Researcher: The target is a DUF3757 domain-containing protein from Acidobacteriota: MRTTGIHTRVASFVGAVALVIQISPARATDQDQDHNSRPVDISFTKWGVAAPPLPAPQPPFGLLEGFADGGPVGSYVGEVLWRQPSVNGHVIGLEAMYEVVDGDRSFTALIRGGQNAAGAAHFDGVILAGWRAGARVEVVYQRYFANATMPSCEGAPVNKNCFVGIIHVGRAPRD

The starting design is a 77-residue minibinder: SKLARRLRLLARYFEREDRRTTRRYRRLMEERRGDSGEAQARLLEEFERALRDGVPRFPIAAATLVRKAREEAARER

This is the structural model for those sequences.
């Protein structure tokens, strides 16, 4: 009876992608009395790096580094905690821990979702520590394939697949 | 402690996701009530597979939070 936390998300997160792209205009400057409760979009770029050594086949199963543009000094680290075995070479499901360091907006989040064959990915999750702990988070990104002579994403190393996307951090929770 | 709070947030997230999944499949089954028996059986098999083979589990994320807490403590001395 201890089936806690086991779950599946068969339902696609397709609608949220459109909402993230088409977030309504304006930083409600007319409603500045609640600044810390507004959703925030954080752009980020990442690429794979060598996974840390492990004594056994244990997470992380992948390590990614990069930057977040909440300012030019924002940094990103990602750890792949679980990866659904590929079917026909496609990565279908992923669970990862994101760590973003950006001064007072630093946070750790768990995200879960998937990436399709075209490299588009959607994730849903929660901030577990730091800025807006308890808030919902949504992540979308696109993979770009490695190029031996040029970076595939601005600021990324050559000869690495890289990923560019948005981390959508929801309102601060009341409690 | 900080770790305890992080684990509670993690547990709450997974519980919420389980409820959402169950409600979604209940809604789909209701909407597809008029479908053929084979189509309904396929939807049920999809739901069973989702529950059994599922996406990442709480224990893996919890273990990662424990590791990060230990690393954080080691840095603070």
């Amino acid at each position: 009876m201890r089936t806690t936390g086991i779950h599946t998300r068969v339902a696609s997160f397709v609608g949220a992608v459109a909402l993230v792209i088409q977030i309504s205009p304006a930083r409600a400057t007319d409603q500045d009395q609640d600044h810390n409760s507004r959703p925030v979009d954080i752009s980020f770029t990442k690429w794979g790096v060598a996974a840390p050594p492990l004594p056994a086949p244990q997470p992380p199963f992948g390590l990614l580094e990069g930057f977040a543009d909440g300012g030019p000094v924002g940094s990103y680290v990602g750890e792949v905690l679980w990866r659904q075995p590929s079917v026909n070479g496609h990565v279908i499901g992923l669970e990862a821990m994101y760590e973003v360091v950006d001064g007072d907006r630093s946070f750790t989040a768990l995200i879960r979702g998937g990436q399709n064959a075209a490299g588009a990915a959607h994730f849903d999750g929660v901030i577990l520590a730091g800025w807006r702990a308890g808030a919902r988070v949504e992540v979308v990104y696109q993979r770009y394939f490695a190029n031996a002579t040029m970076p595939s994403c601005e600021g990324a190393p050559v000869n690495k697949n890289c990923f560019v996307g948005i981390i959508h951090v929801g309102r601060a929770p009341r409690d | 402690s900080k770790l305890a709070r992080r684990l509670r947030l993690l547990a709450r997230y997974f519980e919420r996701e389980d409820r959402r999944t169950t409600r979604r499949y209940r809604r789909l089954m209701e909407e597809r009530r008029g479908d053929s028996g084979e189509a309904q059986a396929r939807l049920l098999e999809e739901f069973e597979r989702a529950l059994r083979d599922g996406v990442p589990r709480f224990p893996i994320a919890a273990a990662t939070l424990v590791r990060k807490a230990r690393e954080e403590a080691a840095r603070e001395r």

Where does it sit?

Modeller: Its two helices lie across target strands bearing hydrophobic Leu81, Met97, Leu110 and Leu128, bordered by charged Glu79, Glu95, Glu99, Arg112 and Asp124. All structures and binding outcomes here are computed, not measured.

Researcher: Each trial edits the best binder so far, the incumbent. What does L65M do? Leu65, on helix 2, rests against target Met97 and Leu128.

Modeller: It ranks far worse, and no reliable pose emerges. Methionine is also hydrophobic, so this patch probably needs leucine's particular shape.

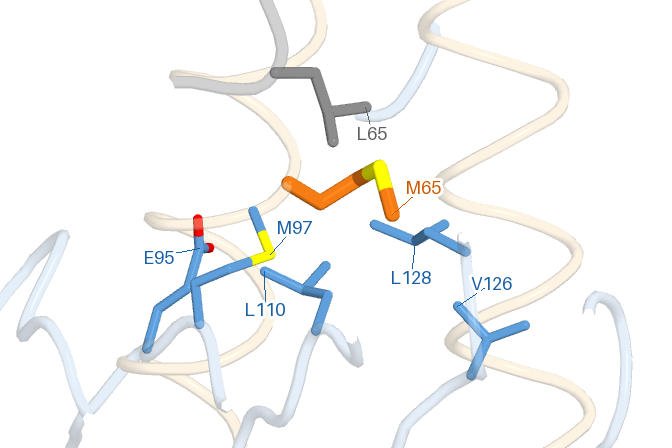
L65M near target Met97 and Leu128, with the old side chain gray, the new one orange and target residues blue. Dashes in these pictures mark polar contacts in a single prediction; the discussion ignores those that don't recur across predictions.

Researcher: And F14Q+R67E? Phe14 on helix 1 lies against target Leu110 and Arg112, while Arg67 on helix 2 forms a salt bridge with target Glu79.

Modeller: Predicted binding is reduced. Neither new residue holds a contact, and the binder shifts, its Tyr13 leaving target Leu110. Losing either the aromatic packing or the charge pair could be responsible.

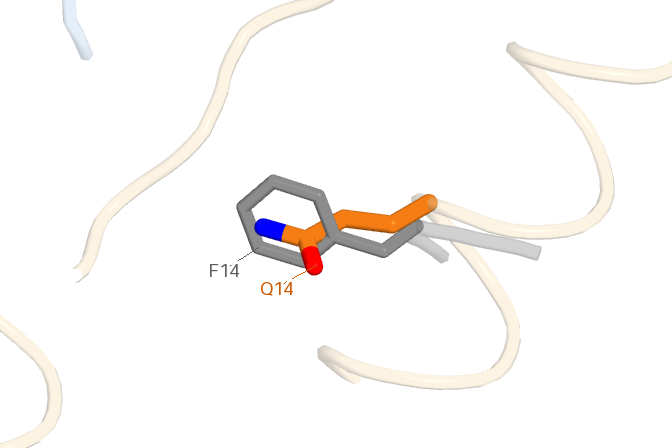
F14Q, with no target residue near enough to draw.

Researcher: What about R6A+E17L, both on helix 1? Arg6 leans on target Ala129, and Glu17 sits near the like charge of target Asp124.

Modeller: The pair is predicted to weaken binding greatly, leaving no dependable pose. Any relief of repulsion is apparently outweighed, but the cost could come from either edit.

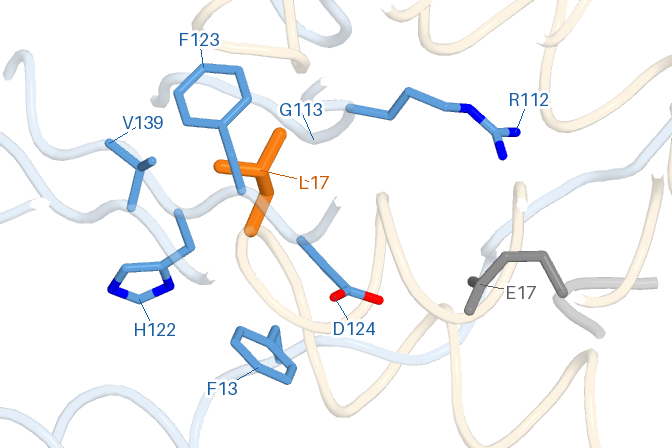
E17L near target Arg112 and Asp124.

Researcher: Suppose it is E17Q+L51A? Glu17 again neighbours target Asp124, and Leu51 on helix 2 grazes target Thr8.

Modeller: That is far inferior by the score. Gln17 hydrogen-bonds to target Arg112, but Ala51 has no stable contact, and the shifted binder loses its Arg67 bridge to target Glu79. The new bond seems not to compensate.

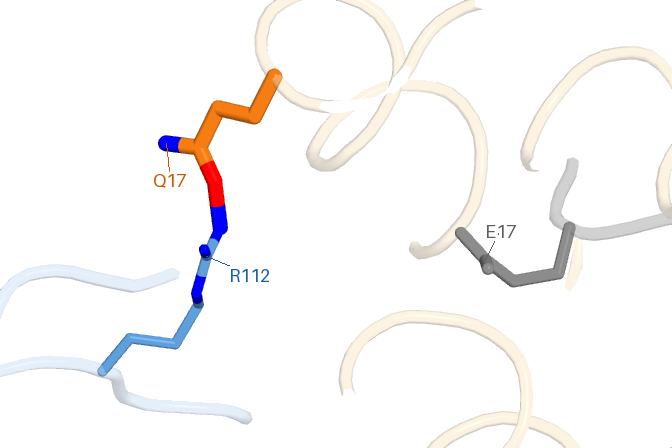
E17Q beside target Arg112.

Researcher: How does A61E fare? Ala61, on helix 2, only brushes target Leu81, Glu95, Met97 and Leu110.

Modeller: It is expected to be a much weaker binder, and cannot be placed with confidence. The likely cause is burying a carboxylate among hydrophobic side chains, next to another acid.

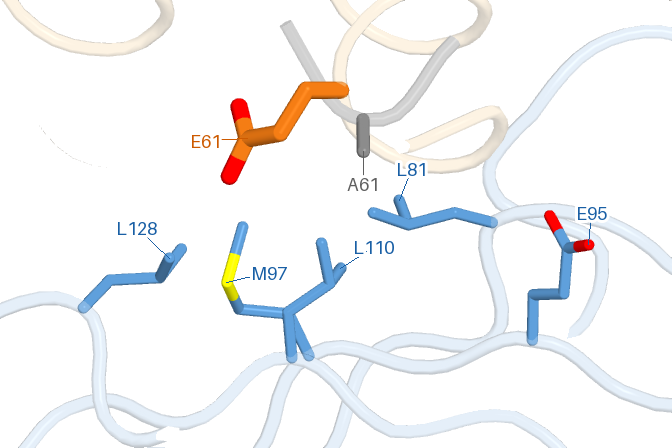
A61E among target Leu81, Glu95, Met97, Leu110 and Leu128.

Researcher: What of T22V+L44Q? Neither Thr22 on helix 1 nor Leu44 on helix 2 has a lasting target contact.

Modeller: This ranks better and becomes the incumbent, so both edits carry forward. The pose moves, though neither new residue engages the target. An effect through the binder's own fold is possible, but neither edit can be credited alone.

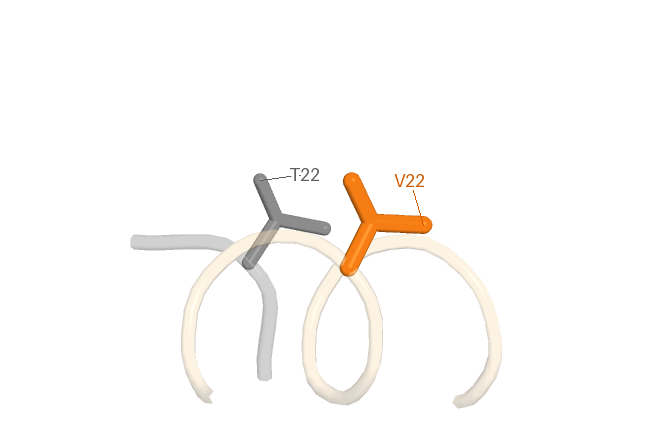
T22V, with no target residue near enough to draw.

Researcher: And F14Q by itself, replacing the ring that lies on target Leu110 and Arg112?

Modeller: Predicted binding is sharply reduced. Gln14 makes no consistent contact, and helix 1 slips: its Leu10 moves from target Leu128 to Leu110, which its Tyr13 leaves. The earlier pair slips the same way, suggesting that the ring holds this helix in place.

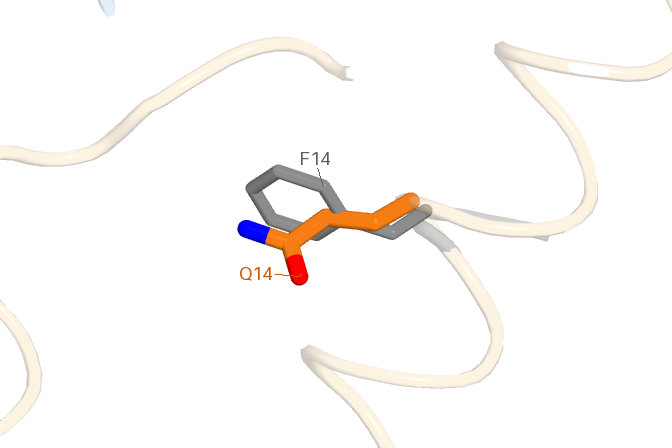
F14Q, with no target residue close enough to show.

Researcher: What happens with T64N? Thr64, on helix 2, touches target Leu81 and Met97.

Modeller: It ranks worse. Asn64 keeps target Leu81 and hydrogen-bonds to Glu95, but gives up Met97. The binder shifts, its Tyr13 and Phe14 both leaving target Leu110. Threonine's methyl group probably suits this greasy spot more than an amide does.

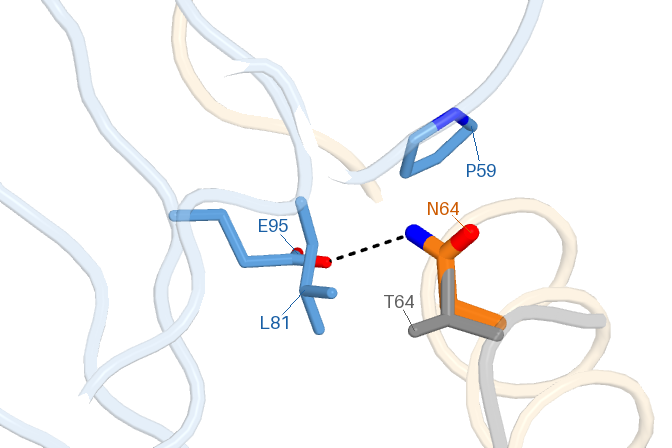
T64N near target Pro59, Leu81 and Glu95.

Researcher: And R26A? Arg26, on helix 1, has no regular contact with the target.

Modeller: The variant is far inferior by the score. Ala26 has none either, yet the pose changes. The contacts leave this unexplained.

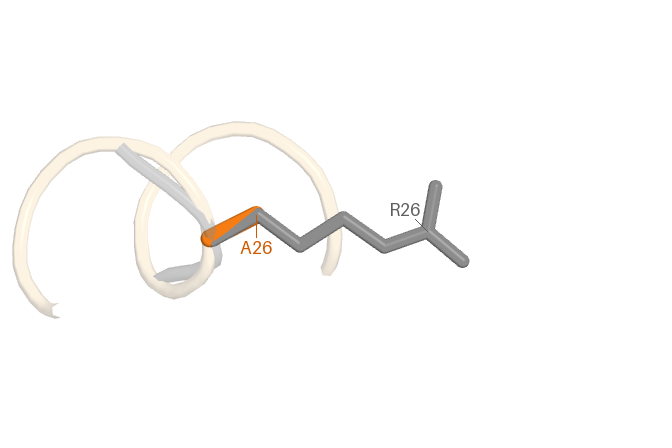
R26A, with no target residue within drawing range.

Researcher: What about R5K+L10M on helix 1? Arg5 skims target Ala133 and Asp175, and Leu10 sits on target Leu128.

Modeller: Together they are predicted to weaken binding substantially. Lys5 loses touch, and Met10 lies on target Leu110 instead as the binder moves. Leaving Leu128 may be costly, though the edits cannot be separated.

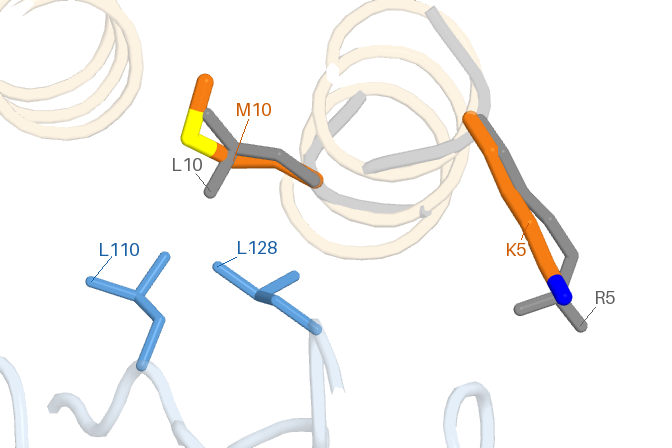
L10M and R5K, with target Leu110 and Leu128.

Researcher: How about R5Y+D53H? Arg5 has those same light contacts, and Asp53 on helix 2 just reaches target Trp82.

Modeller: It ranks far worse. Tyr5 only grazes target Ala133, His53 holds no contact, and in the altered pose binder Ile60 leaves target Pro59. Both edits remove a charge, which might matter, but such faint contacts explain little.

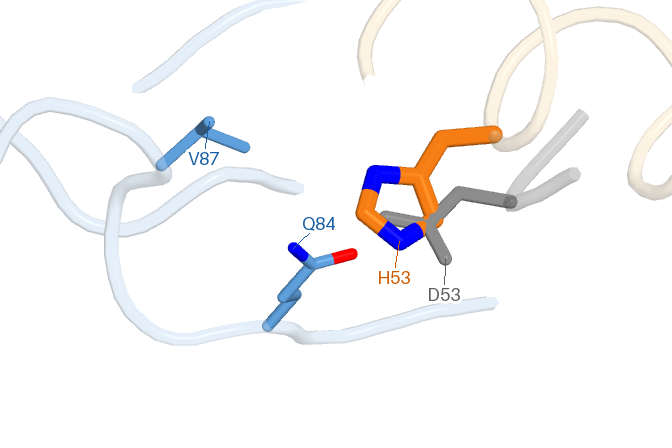
D53H near target Gln84 and Val87.

Researcher: And E17H? In this incumbent, Glu17 rests on target Arg112 while staying close to Asp124.

Modeller: Predicted binding is greatly reduced. His17 still meets target Arg112, but the pose shifts. Glutamate may offer a combination of reach and negative charge that suits the arginine, despite the neighbouring acid.

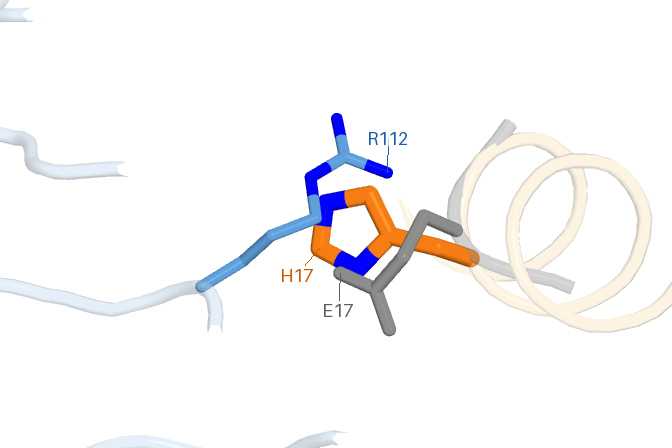
E17H beside target Arg112.

Researcher: What does R6G+L65I do? Arg6 contacts target Ala129, and Leu65 covers target Met97 and Leu128.

Modeller: A much weaker binder is expected, with no trustworthy pose. Glycine could loosen helix 1, and isoleucine, branching nearer the backbone, may fit the patch poorly. Either could account for it.

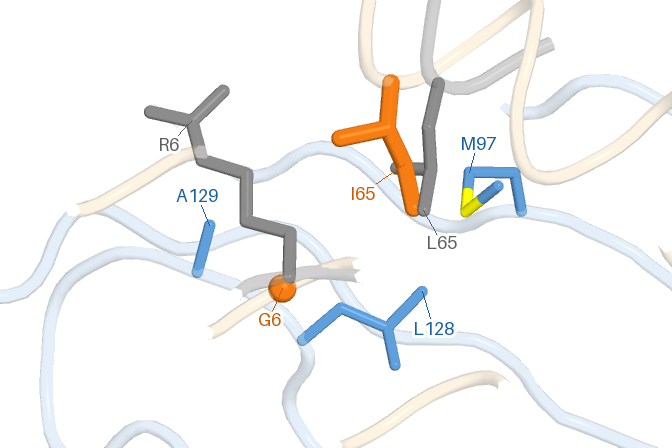
L65I and R6G, with target Met97, Leu128 and Ala129.

Researcher: And R57Y? Arg57, on helix 2, lies against target Trp82, Glu95 and Arg112, forming a salt bridge with Glu95 despite Arg112's like charge.

Modeller: That ranks far worse, without a credible pose. Tyrosine can pack but cannot supply the salt bridge, so a long, positive side chain appears important here.

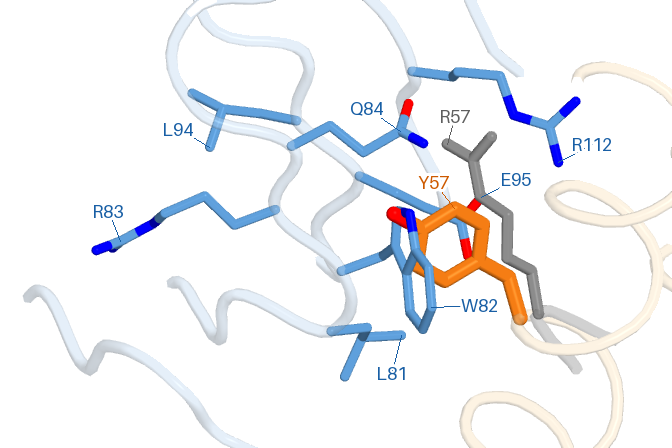
R57Y near target Trp82, Glu95 and Arg112.

Researcher: What about E17D+R67E? Glu17 sits on target Arg112 near Asp124, and Arg67 pairs with target Glu79.

Modeller: By the score it is far inferior, and the placement is uncertain. Aspartate keeps the charge but shortens the reach, while Glu67 would face another acid. Both are plausible costs.

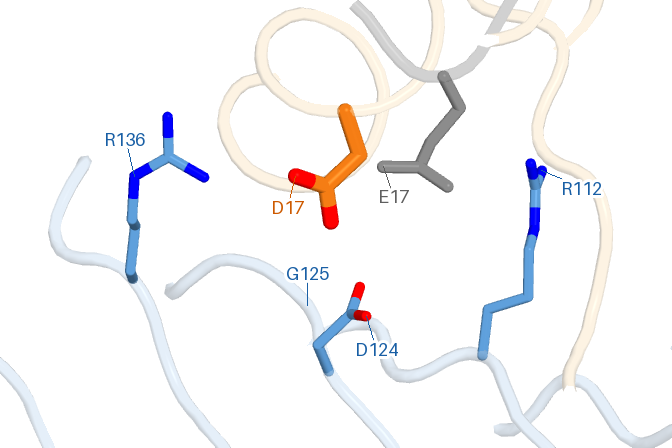
E17D near target Arg112, Asp124 and Arg136.

Researcher: How does P56E fare? Pro56, in helix 2, makes no sustained target contact.

Modeller: Predicted binding is improved, and this becomes the incumbent. Glu56 does not engage the target either, so the contacts give no explanation. Replacing proline may steady the helix just before binder Arg57.

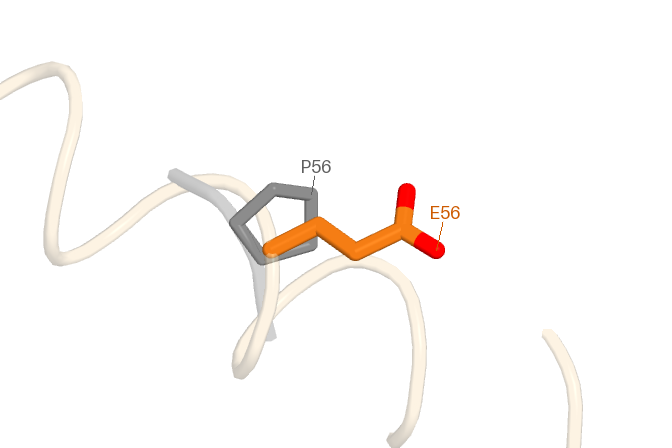
P56E, with no target residue near enough to draw.

Researcher: And A61L+E76H on helix 2? Ala61 lightly touches target Leu81, Glu95, Met97 and Leu110, while Glu76 has no stable contact.

Modeller: Predicted binding is essentially unchanged, so the incumbent stays. Leu61 presses on target Glu95 and Leu110, and His76 remains unengaged. The binder shifts, its Asp53 bridging to target Arg112 while its Leu10 leaves target Leu128 and its Tyr13 leaves Leu110. Gains and losses may cancel.

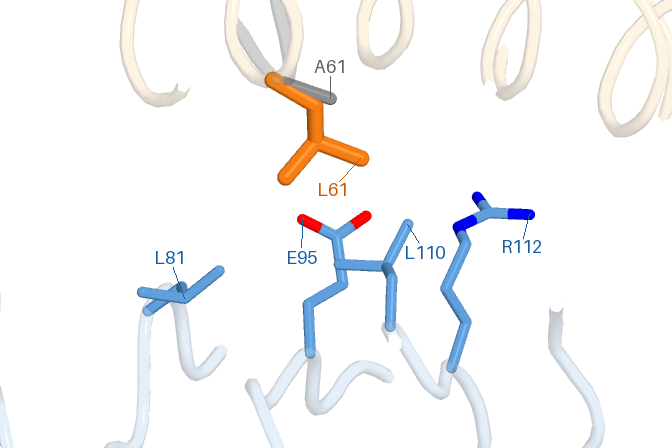
A61L among target Leu81, Glu95, Leu110 and Arg112.

Researcher: Which design is best overall?

Modeller: The one carrying T22V+L44Q+P56E, which ranks far better than the start and has a confidently predicted interface: SKLARRLRLLARYFEREDRRTVRRYRRLMEERRGDSGEAQARLQEEFERALRDGVERFPIAAATLVRKAREEAARER

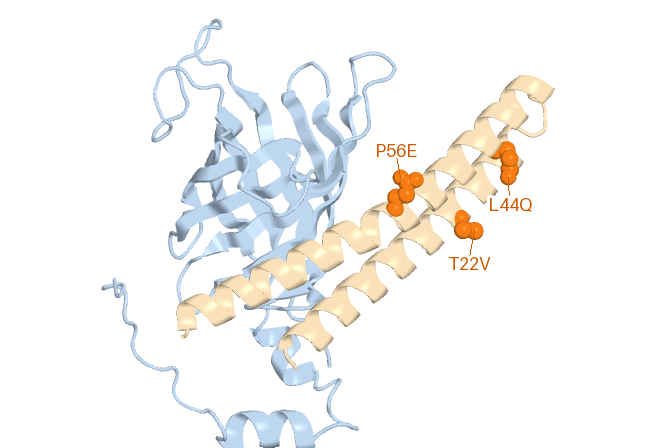
The final complex, with the target pale blue, the binder pale orange and side chains changed from the start as orange spheres.

Researcher: So what does this target want from a binder?

Modeller: The predictions favor hydrophobic cover for its strands. On binder helix 1, Leu9 and Leu10 meet target Leu128, while aromatic Tyr13 and Phe14 cover target Leu110 and Arg112. Tyr13 also hydrogen-bonds to the backbone of target Asp124. On helix 2, Ile60, Thr64 and Leu65 span target Leu81, Met97 and Leu128. Position 61 suits alanine and appears to tolerate leucine.

Around that core, they favor long charged side chains: binder Arg57 for target Glu95, Arg67 and Lys68 for target Glu79, Lys68 also for Glu99, and Arg20 for target Asp124. Binder Glu17 is best kept beside target Arg112, since every variant replacing it ranks far worse, though only histidine is tried alone.

They disfavor amides at binder positions 14 and 64, an acid at 61, tyrosine at 57 and even methionine for Leu65. Positions without target contacts deserve attention too: the predicted gains all come from such positions, yet replacing binder Arg26 with alanine brings a large predicted loss.